A tyrosine on a β-strand marks this site on a bacterial DUF4783 domain-containing protein, among hydrophobic and charged neighbors and near a helix. The binder is an antibody Fv. All structures and binding effects here are model predictions, not experimental findings.

Target sequence: MSTLLITFFSILLSFTTASAQQTPEQDVFVPIAKYIQSGDSEKLSAWFAPNLEMDILGTINVCSKTQAKQIIKEFFTNNSPKSFVIEHRSGKAPLKYAIGSLSAGGSKFRVTLFVKTQEDGNFIQQIRIEME

Starting antibody: VH: QVQLKESGPGLVAPSQSLSITCTVSGFSRRYYEDSWIRQPPGKGLEWLGVIDMLGFTDYNSAFLSRLSISKDNSKSQVFLKMNSLQTDDTAIYYCVRREYYEDVVWGAGTTVTVSS VL: DVLMTQTPLSLPVSLGDQASISCRSSQSLEREYEPTNLEWYLQKPGQSPQLLIYKVSKRFSGVPDRFSGSGSGTDFTLKINRVEAEDLGLYYCFQSFDEPRTFGGGTKLEIK

Predicted structure:
Amino acid sequence: MSTLLITFFSILLSFTTASAQQTPEQDVFVPIAKYIQSGDSEKLSAWFAPNLEMDILGTINVCSKTQAKQIIKEFFTNNSPKSFVIEHRSGKAPLKYAIGSLSAGGSKFRVTLFVKTQEDGNFIQQIRIEME
Amino acid sequence: QVQLKESGPGLVAPSQSLSITCTVSGFSRRYYEDSWIRQPPGKGLEWLGVIDMLGFTDYNSAFLSRLSISKDNSKSQVFLKMNSLQTDDTAIYYCVRREYYEDVVWGAGTTVTVSS
Amino acid sequence: DVLMTQTPLSLPVSLGDQASISCRSSQSLEREYEPTNLEWYLQKPGQSPQLLIYKVSKRFSGVPDRFSGSGSGTDFTLKINRVEAEDLGLYYCFQSFDEPRTFGGGTKLEIK
Repeated sequence: MSTLLITFFSILLSFTTASAQQTPEQDVFVPIAKYIQSGDSEKLSAWFAPNLEMDILGTINVCSKTQAKQIIKEFFTNNSPKSFVIEHRSGKAPLKYAIGSLSAGGSKFRVTLFVKTQEDGNFIQQIRIEME
Repeated sequence: QVQLKESGPGLVAPSQSLSITCTVSGFSRRYYEDSWIRQPPGKGLEWLGVIDMLGFTDYNSAFLSRLSISKDNSKSQVFLKMNSLQTDDTAIYYCVRREYYEDVVWGAGTTVTVSS
Repeated sequence: DVLMTQTPLSLPVSLGDQASISCRSSQSLEREYEPTNLEWYLQKPGQSPQLLIYKVSKRFSGVPDRFSGSGSGTDFTLKINRVEAEDLGLYYCFQSFDEPRTFGGGTKLEIK
């Protein structure tokens, strides 16, 4: 009884996986850019690795996800984002990166993002924010 | 100002390998990438590949099996290697640096002739 | 691979004419949160190519305002309002939206 159910689920998953391969390439940086531009520290932090390196205006910390969320929340509070544009991207799984320009709080910032592909998804391993 | 200079062998026999060195001088910004582009005589520009600041590479699919790009940051040099040369690989070879924030600098190019 | 189709291949002009060069990509070059990475280059005889236009419509430093770029999606145009002798040469469009990056086939701007 349970063995037949497992077999049917495996076949259905194979079909859904094959159908999903026809979607356009999903870009990990599109949702990240959305949340940077909106200043949504809660949703952005869902993309953080469990521990990550942050370099915010020259202050370098190796942080837990929770600590990093508070740091980026403070940054967005002090520098309210208006627009974010990805100027360059490169790399291939397991390591991709992007460099963008953030207009926030009347200033422009260079944002550098390093994303690592792991078994359970893509996660920000490093984020750097510096004055342009 | 960044300046680029290609140095290559000039003449190469068919079936041999090509090695070209791009030497970068002057002040360069932190964020950049380097590309190789060639132009056969009387023909258009062909993008060959790129190496970024972290060493990641991408190549023109027509050259993927016989082309490699590498660099030595300590010497400010970028390298092109192409195997199994044929006469239609005769071209001017350029290195090009793109510094993010829209600076693009081309070398003067080096001519490579593949002749039996 | 993104194919860049450039027309015309040869564009004979008289000095002072308006010139228009077309570039069509095999797929859209647009992506959210990114500029459209479409460039135009001029290669004068005996010289390396030089950047004229980037991000579809932005003039590179030192490029005269008689050069303008436009377009979106898959269709892009370079216009030269009044052609001068220094404008003669080979024109290329270039996309860096997707790897491998690709040039158009070129357009020769030459005197009638």

Residues marked VH or VL are the antibody's, numbered sequentially along each chain; all others are the target's. Each variant is made from the running best, initially the starting antibody, and compared with it.

Problem: VL Asn37, in CDR-L1, has no lasting contact with the target. How does VL Asn37→Arg fare?

Solution: It ranks about level and is not kept. The longer arginine hydrogen-bonds to the backbone of Ile86 and Glu87, but this brings no evident gain.

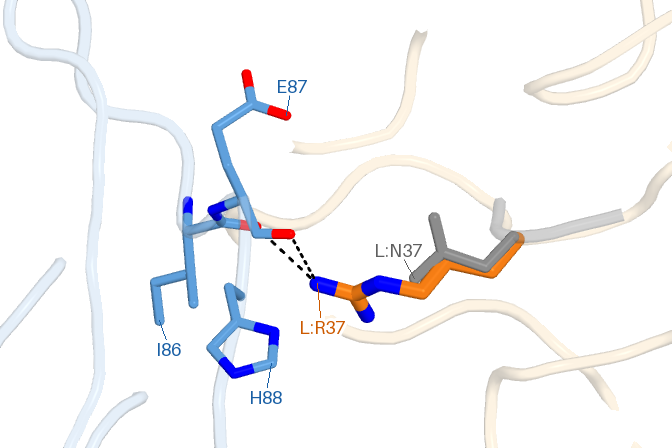
VL Asn37→Arg near Ile86, Glu87 and His88, with the old side chain gray, the new one orange and target residues blue. These views use one predicted model apiece and draw its polar contacts as dashes; some don't hold up in repeat predictions, and the text doesn't count them.

Problem: In CDR-H2, VH Asp52 hydrogen-bonds to Ser90 and Tyr97 and lies against the latter, while VH Thr57 grazes Lys92. What follows from VH Asp52→Gln/VH Thr57→Gly?

Solution: The calculation strongly disfavors it. Glutamine still touches Tyr97 but loses the hydrogen bonds, glycine makes no stable contact, and CDR-H1 loses its links to Glu130. A poorer polar fit or a looser loop could be responsible.

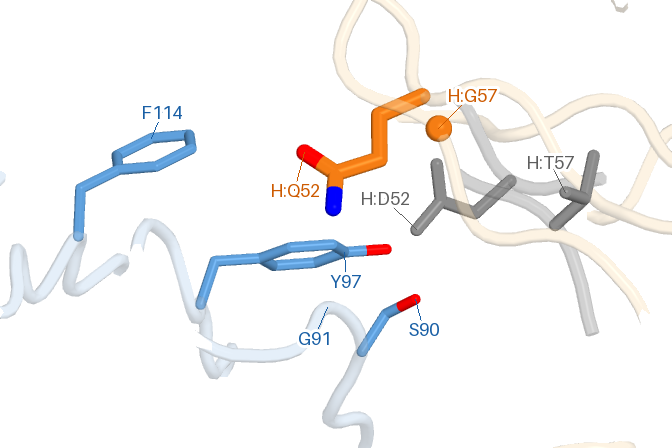
VH Asp52→Gln/VH Thr57→Gly with Ser90, Gly91 and Tyr97.

Problem: VH Arg30, in CDR-H1, forms a salt bridge with Glu130 but sits near the like-charged Arg128. What does VH Arg30→Val do?

Solution: The variant ranks lower. Valine only brushes Arg110, and VH Tyr31 loses its hydrogen bond to Glu130. Keeping hold of Glu130 apparently outweighs relief from repulsion.

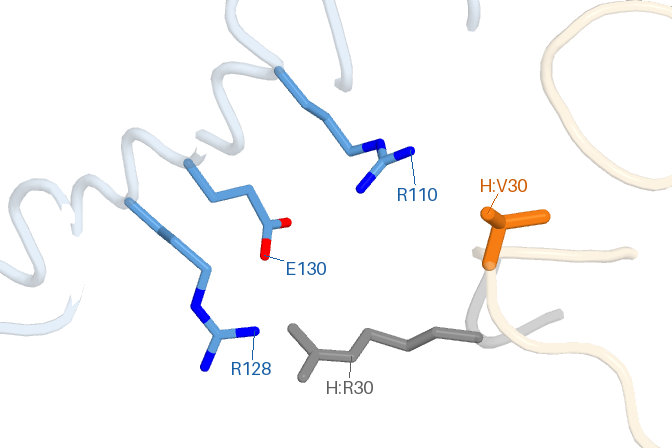
VH Arg30→Val with Arg110, Arg128 and Glu130.

Problem: VH Leu54 rests against Tyr97 and Phe114. VL Glu34 touches Ile86 and pairs with Arg89, close to the acidic Asp27. Where does VH Leu54→Ala/VL Glu34→Asp rank?

Solution: Far lower, with no reliable binding mode predicted. Each side chain is shortened, which might cost hydrophobic contact or salt-bridge reach, but their effects cannot be separated.

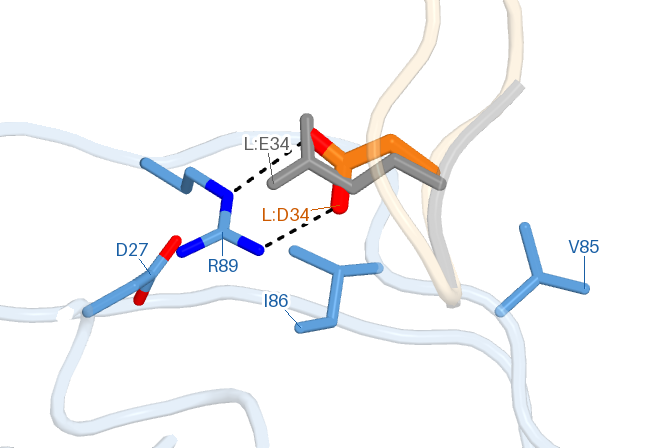
VL Glu34→Asp with Asp27, Ile86 and Arg89.

Problem: VH Tyr31 lies against Ile99 and Arg110 and hydrogen-bonds to Glu130. How is VH Tyr31→Val judged?

Solution: It is heavily disfavored, and the antibody can no longer be placed with confidence. Valine has neither the broad ring nor the hydroxyl, so it probably cannot serve this partly hydrophobic, partly polar patch.

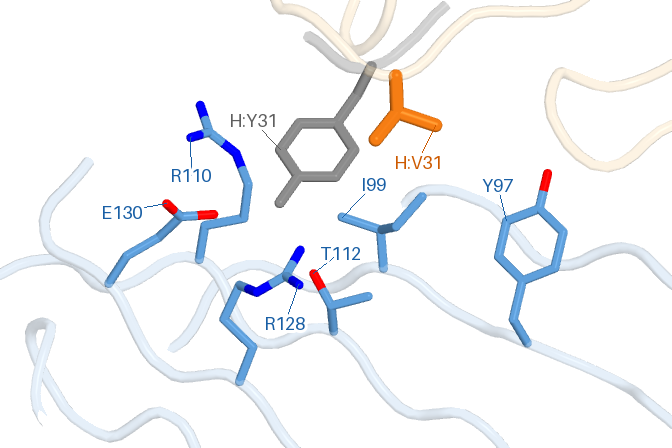
VH Tyr31→Val with Ile99, Arg110 and Glu130.

Problem: VL Tyr33 covers the helical residues Val30, Ala33, Lys34 and Gln37, and its backbone bonds to that of Ile86. VH Leu54 meets Tyr97 and Phe114. What about VH Leu54→Trp/VL Tyr33→Glu?

Solution: This pair ranks much lower and leaves the complex uncertain. Tryptophan may be too bulky, or glutamate may be a poor cover for the helix's nonpolar surface.

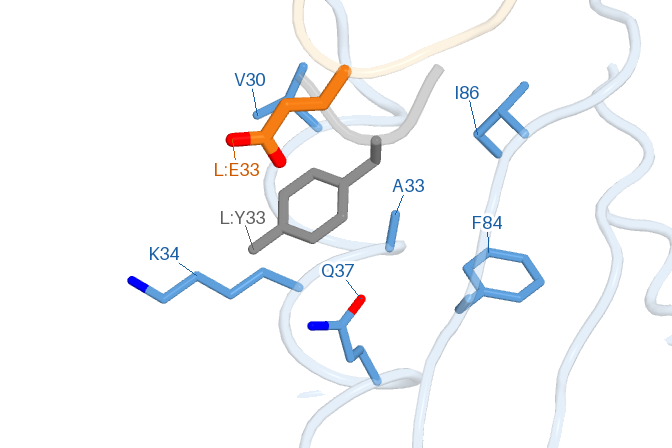
VL Tyr33→Glu with Val30, Ala33, Lys34 and Gln37.

Problem: VH Arg30 pairs with Glu130, and VH Phe56 contacts Gly91, Leu95 and Tyr97. How does VH Arg30→Leu/VH Phe56→Tyr compare?

Solution: The calculation disfavors it. Leucine merely skims Arg110, while tyrosine keeps Gly91 and Tyr97 but leaves Leu95. The missing salt bridge is a plausible cause, as with valine earlier, though the tyrosine may contribute.

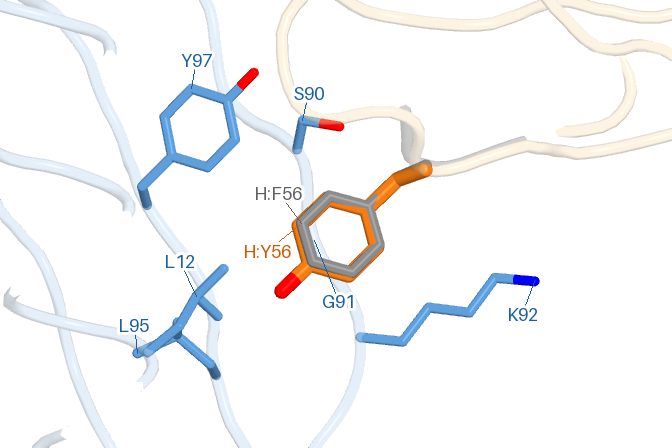
VH Phe56→Tyr near Gly91, Leu95 and Tyr97, with the old binder laid onto the new pose.

Problem: With VH Leu54 against Tyr97 and Phe114, and VL Tyr33 along the helix, what comes of VH Leu54→Val/VL Tyr33→Leu?

Solution: The ranking falls steeply. Valine reaches only Tyr97. Leucine keeps Ala33, Lys34 and the backbone bond but gives up Val30 and Gln37. A new salt bridge from VL Glu32 to Lys34 seemingly cannot offset the reduced packing, for which either change could be to blame.

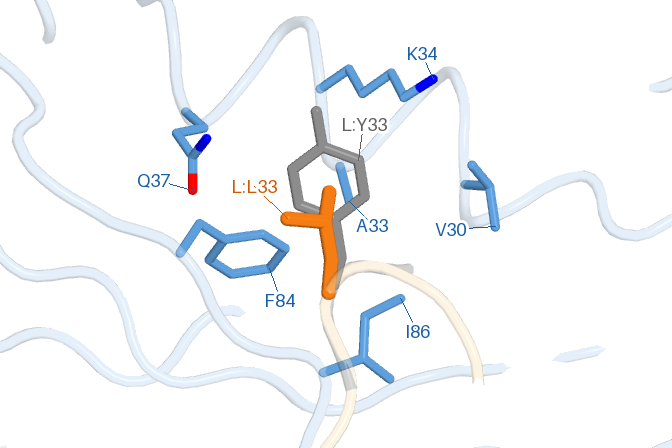
VL Tyr33→Leu with Val30, Ala33, Lys34 and Gln37.

Problem: VH Thr57 lightly touches Lys92, and VL Arg31 lies against Arg89 despite their shared charge. How does VH Thr57→Ser/VL Arg31→Pro perform?

Solution: It is strongly disfavored, with no dependable pose. Proline restricts the backbone and might distort CDR-L1, but the serine is not tested separately.

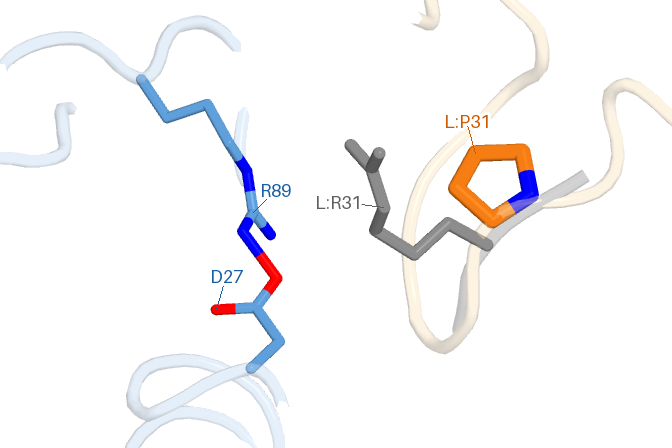
VL Arg31→Pro near Asp27 and Arg89, with the variant laid onto the earlier design's pose.

Problem: VH Asp52 hydrogen-bonds to Ser90 and Tyr97. What is the effect of VH Asp52→Ser?

Solution: It ranks lower. Serine touches Tyr97 without those bonds, and VH Tyr31 lets go of Arg110 and Glu130. Since glutamine also loses the bonds, the position seems to need aspartate's particular length and carboxylate.

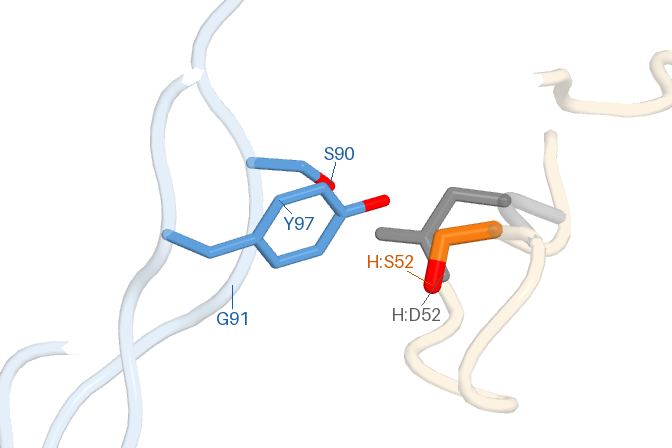
VH Asp52→Ser with Ser90, Gly91 and Tyr97.

Problem: VH Tyr101, in CDR-H3, touches and hydrogen-bonds to Glu132, while VL Asn37 has no regular partner. Where does VH Tyr101→Phe/VL Asn37→Arg land?

Solution: It is favored by the calculation and becomes the running best. Phenylalanine settles against Glu87, His88 and Ile99, and arginine again bonds to the backbone of Ile86 and Glu87. Arginine alone made little difference, so the gain probably comes from the ring finding a more sheltered seat without its hydroxyl, though the changes may cooperate.

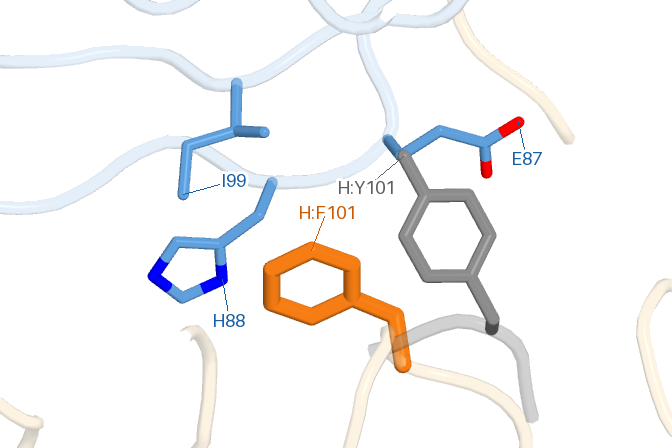
VH Tyr101→Phe with Glu87, His88 and Ile99, the old binder laid onto the new pose.

Problem: VL Pro35, in CDR-L1, sits against Val85. What does VL Pro35→Val bring?

Solution: It ranks higher and is carried forward as the running best. Valine contacts Val85 and Glu87 and forms a backbone hydrogen bond with Ile86. Unlike proline, it has a backbone NH, which likely helps the loop pair with this strand. VH Tyr31 also gains contact with Thr112, while VL Arg37 loses its bonds to the target backbone.

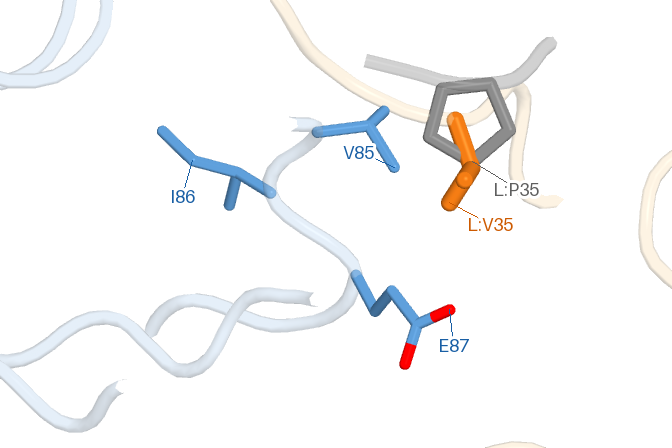
VL Pro35→Val with Val85, Ile86 and Glu87.

Problem: VL Val35 now touches Val85 and Glu87 and bonds to the Ile86 backbone. How does VL Val35→His fare?

Solution: The calculation disfavors this change. Histidine keeps Val85 and hydrogen-bonds to Glu87, but the backbone bond disappears, and VH Tyr31 parts from Thr112. An NH alone is evidently not enough; valine's compact, β-branched shape may better suit strand pairing.

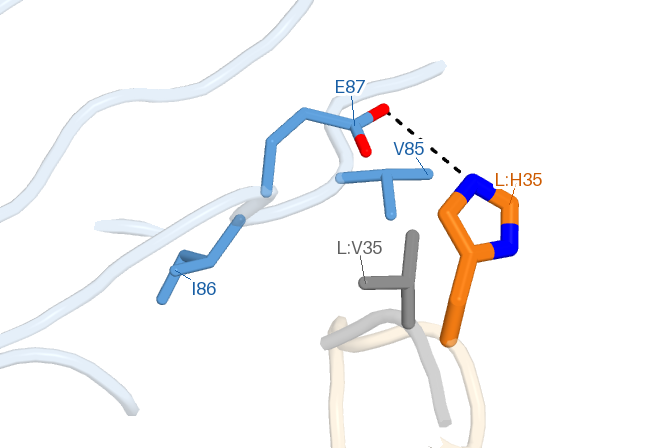
VL Val35→His with Val85, Ile86 and Glu87.

Problem: VH Tyr31 now contacts Ile99, Arg110 and Thr112 and hydrogen-bonds to Thr112 and Arg128. VL Arg31 leans on Arg89. What results from VH Tyr31→Phe/VL Arg31→Asn?

Solution: The variant ranks far lower. Phenylalanine retains Ile99 and Thr112 but loses Arg110 and the hydrogen bonds. Asparagine finds no lasting partner, and VL Tyr33 slips off Gln37. The missing hydroxyl, the lost contact with Arg89, or both could explain the drop.

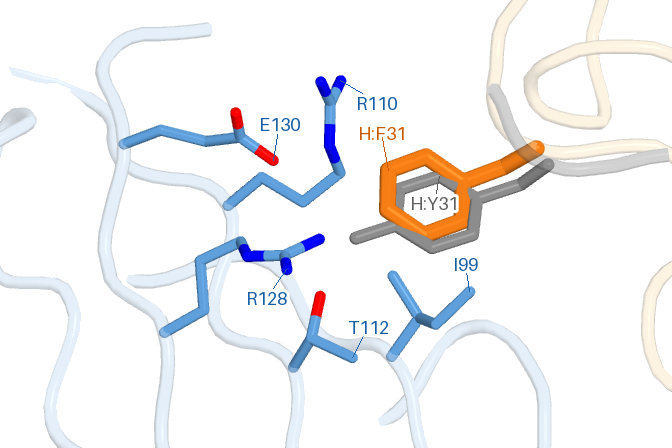
VH Tyr31→Phe with Ile99, Arg110, Thr112 and Arg128.

Problem: In the running best, VH Phe56 touches only Gly91. How does VH Phe56→Ser compare?

Solution: It is roughly a tie, and the running best stands. Serine just grazes Gly91 and Lys92. VH Asp52 trades its hydrogen bond to Tyr97 for one to the Gly91 backbone, and VH Met53 reaches Phe114. The ring may add little in this pose, or its neighbors may compensate.

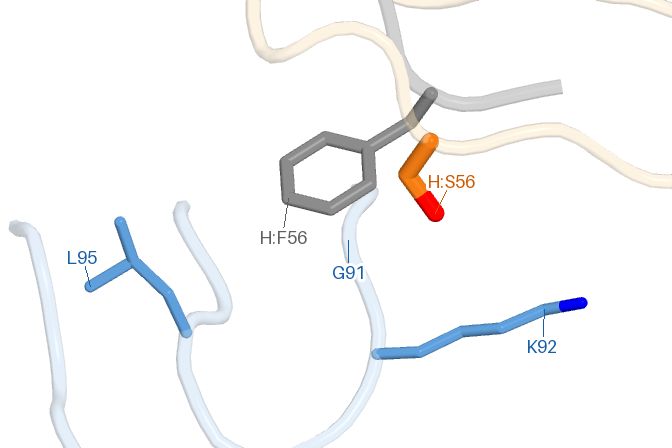
VH Phe56→Ser with Gly91, Lys92 and Leu95.

Problem: VH Arg30 now lies against Arg128, without its earlier salt bridge. What happens with VH Arg30→Lys?

Solution: The ranking is essentially unchanged, so arginine stays. Lysine, still near Arg128, pairs with Glu130. VH Tyr100 shifts from Arg110 to His88 and Ile99, while VH Tyr31 loses packing with Thr112 and VH Phe101 with His88. Gains and losses appear to cancel, and either long, positive side chain seems acceptable.

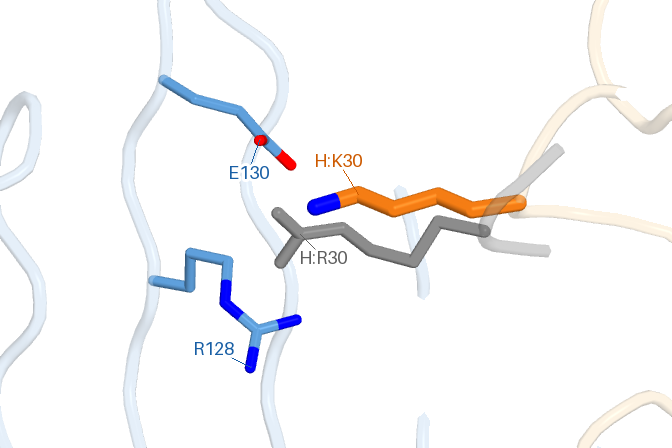
VH Arg30→Lys with Arg128 and Glu130.

The best design overall carries VH Tyr101→Phe/VL Pro35→Val/VL Asn37→Arg. It ranks far higher than the start, and its interface is predicted with confidence.

Final antibody: VH: QVQLKESGPGLVAPSQSLSITCTVSGFSRRYYEDSWIRQPPGKGLEWLGVIDMLGFTDYNSAFLSRLSISKDNSKSQVFLKMNSLQTDDTAIYYCVRREYFEDVVWGAGTTVTVSS VL: DVLMTQTPLSLPVSLGDQASISCRSSQSLEREYEVTRLEWYLQKPGQSPQLLIYKVSKRFSGVPDRFSGSGSGTDFTLKINRVEAEDLGLYYCFQSFDEPRTFGGGTKLEIK

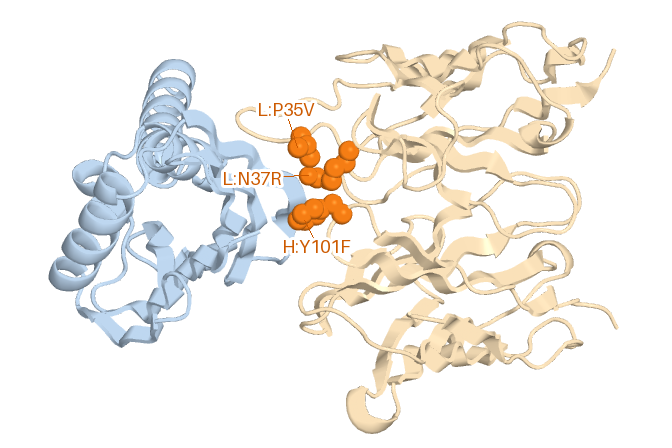
The final complex, with the target pale blue, the binder pale orange and side chains that differ from the start as orange spheres.

Against this target, the predictions favor a CDR-L1 that pairs with the backbone of Ile86, with valine at VL 35 preferred to proline or histidine. They favor phenylalanine at VH 101 against His88 and Ile99, tested only alongside VL Arg37. Across the strands, they prefer tyrosine at VH 31 for both packing and hydrogen bonding, aspartate at VH 52 for Ser90 and Tyr97, and a long, positive side chain at VH 30 near Glu130.

VL Tyr33 on the helix, VH Leu54 on Tyr97, and VL Arg31 and VL Glu34 at Arg89 also look worth keeping, though that evidence comes only from paired changes. VH 56 tolerates serine in the final design. The calculations argue against shrinking VH Tyr31, resizing VH Asp52, or placing an aliphatic residue at VH 30 to escape a nearby like charge.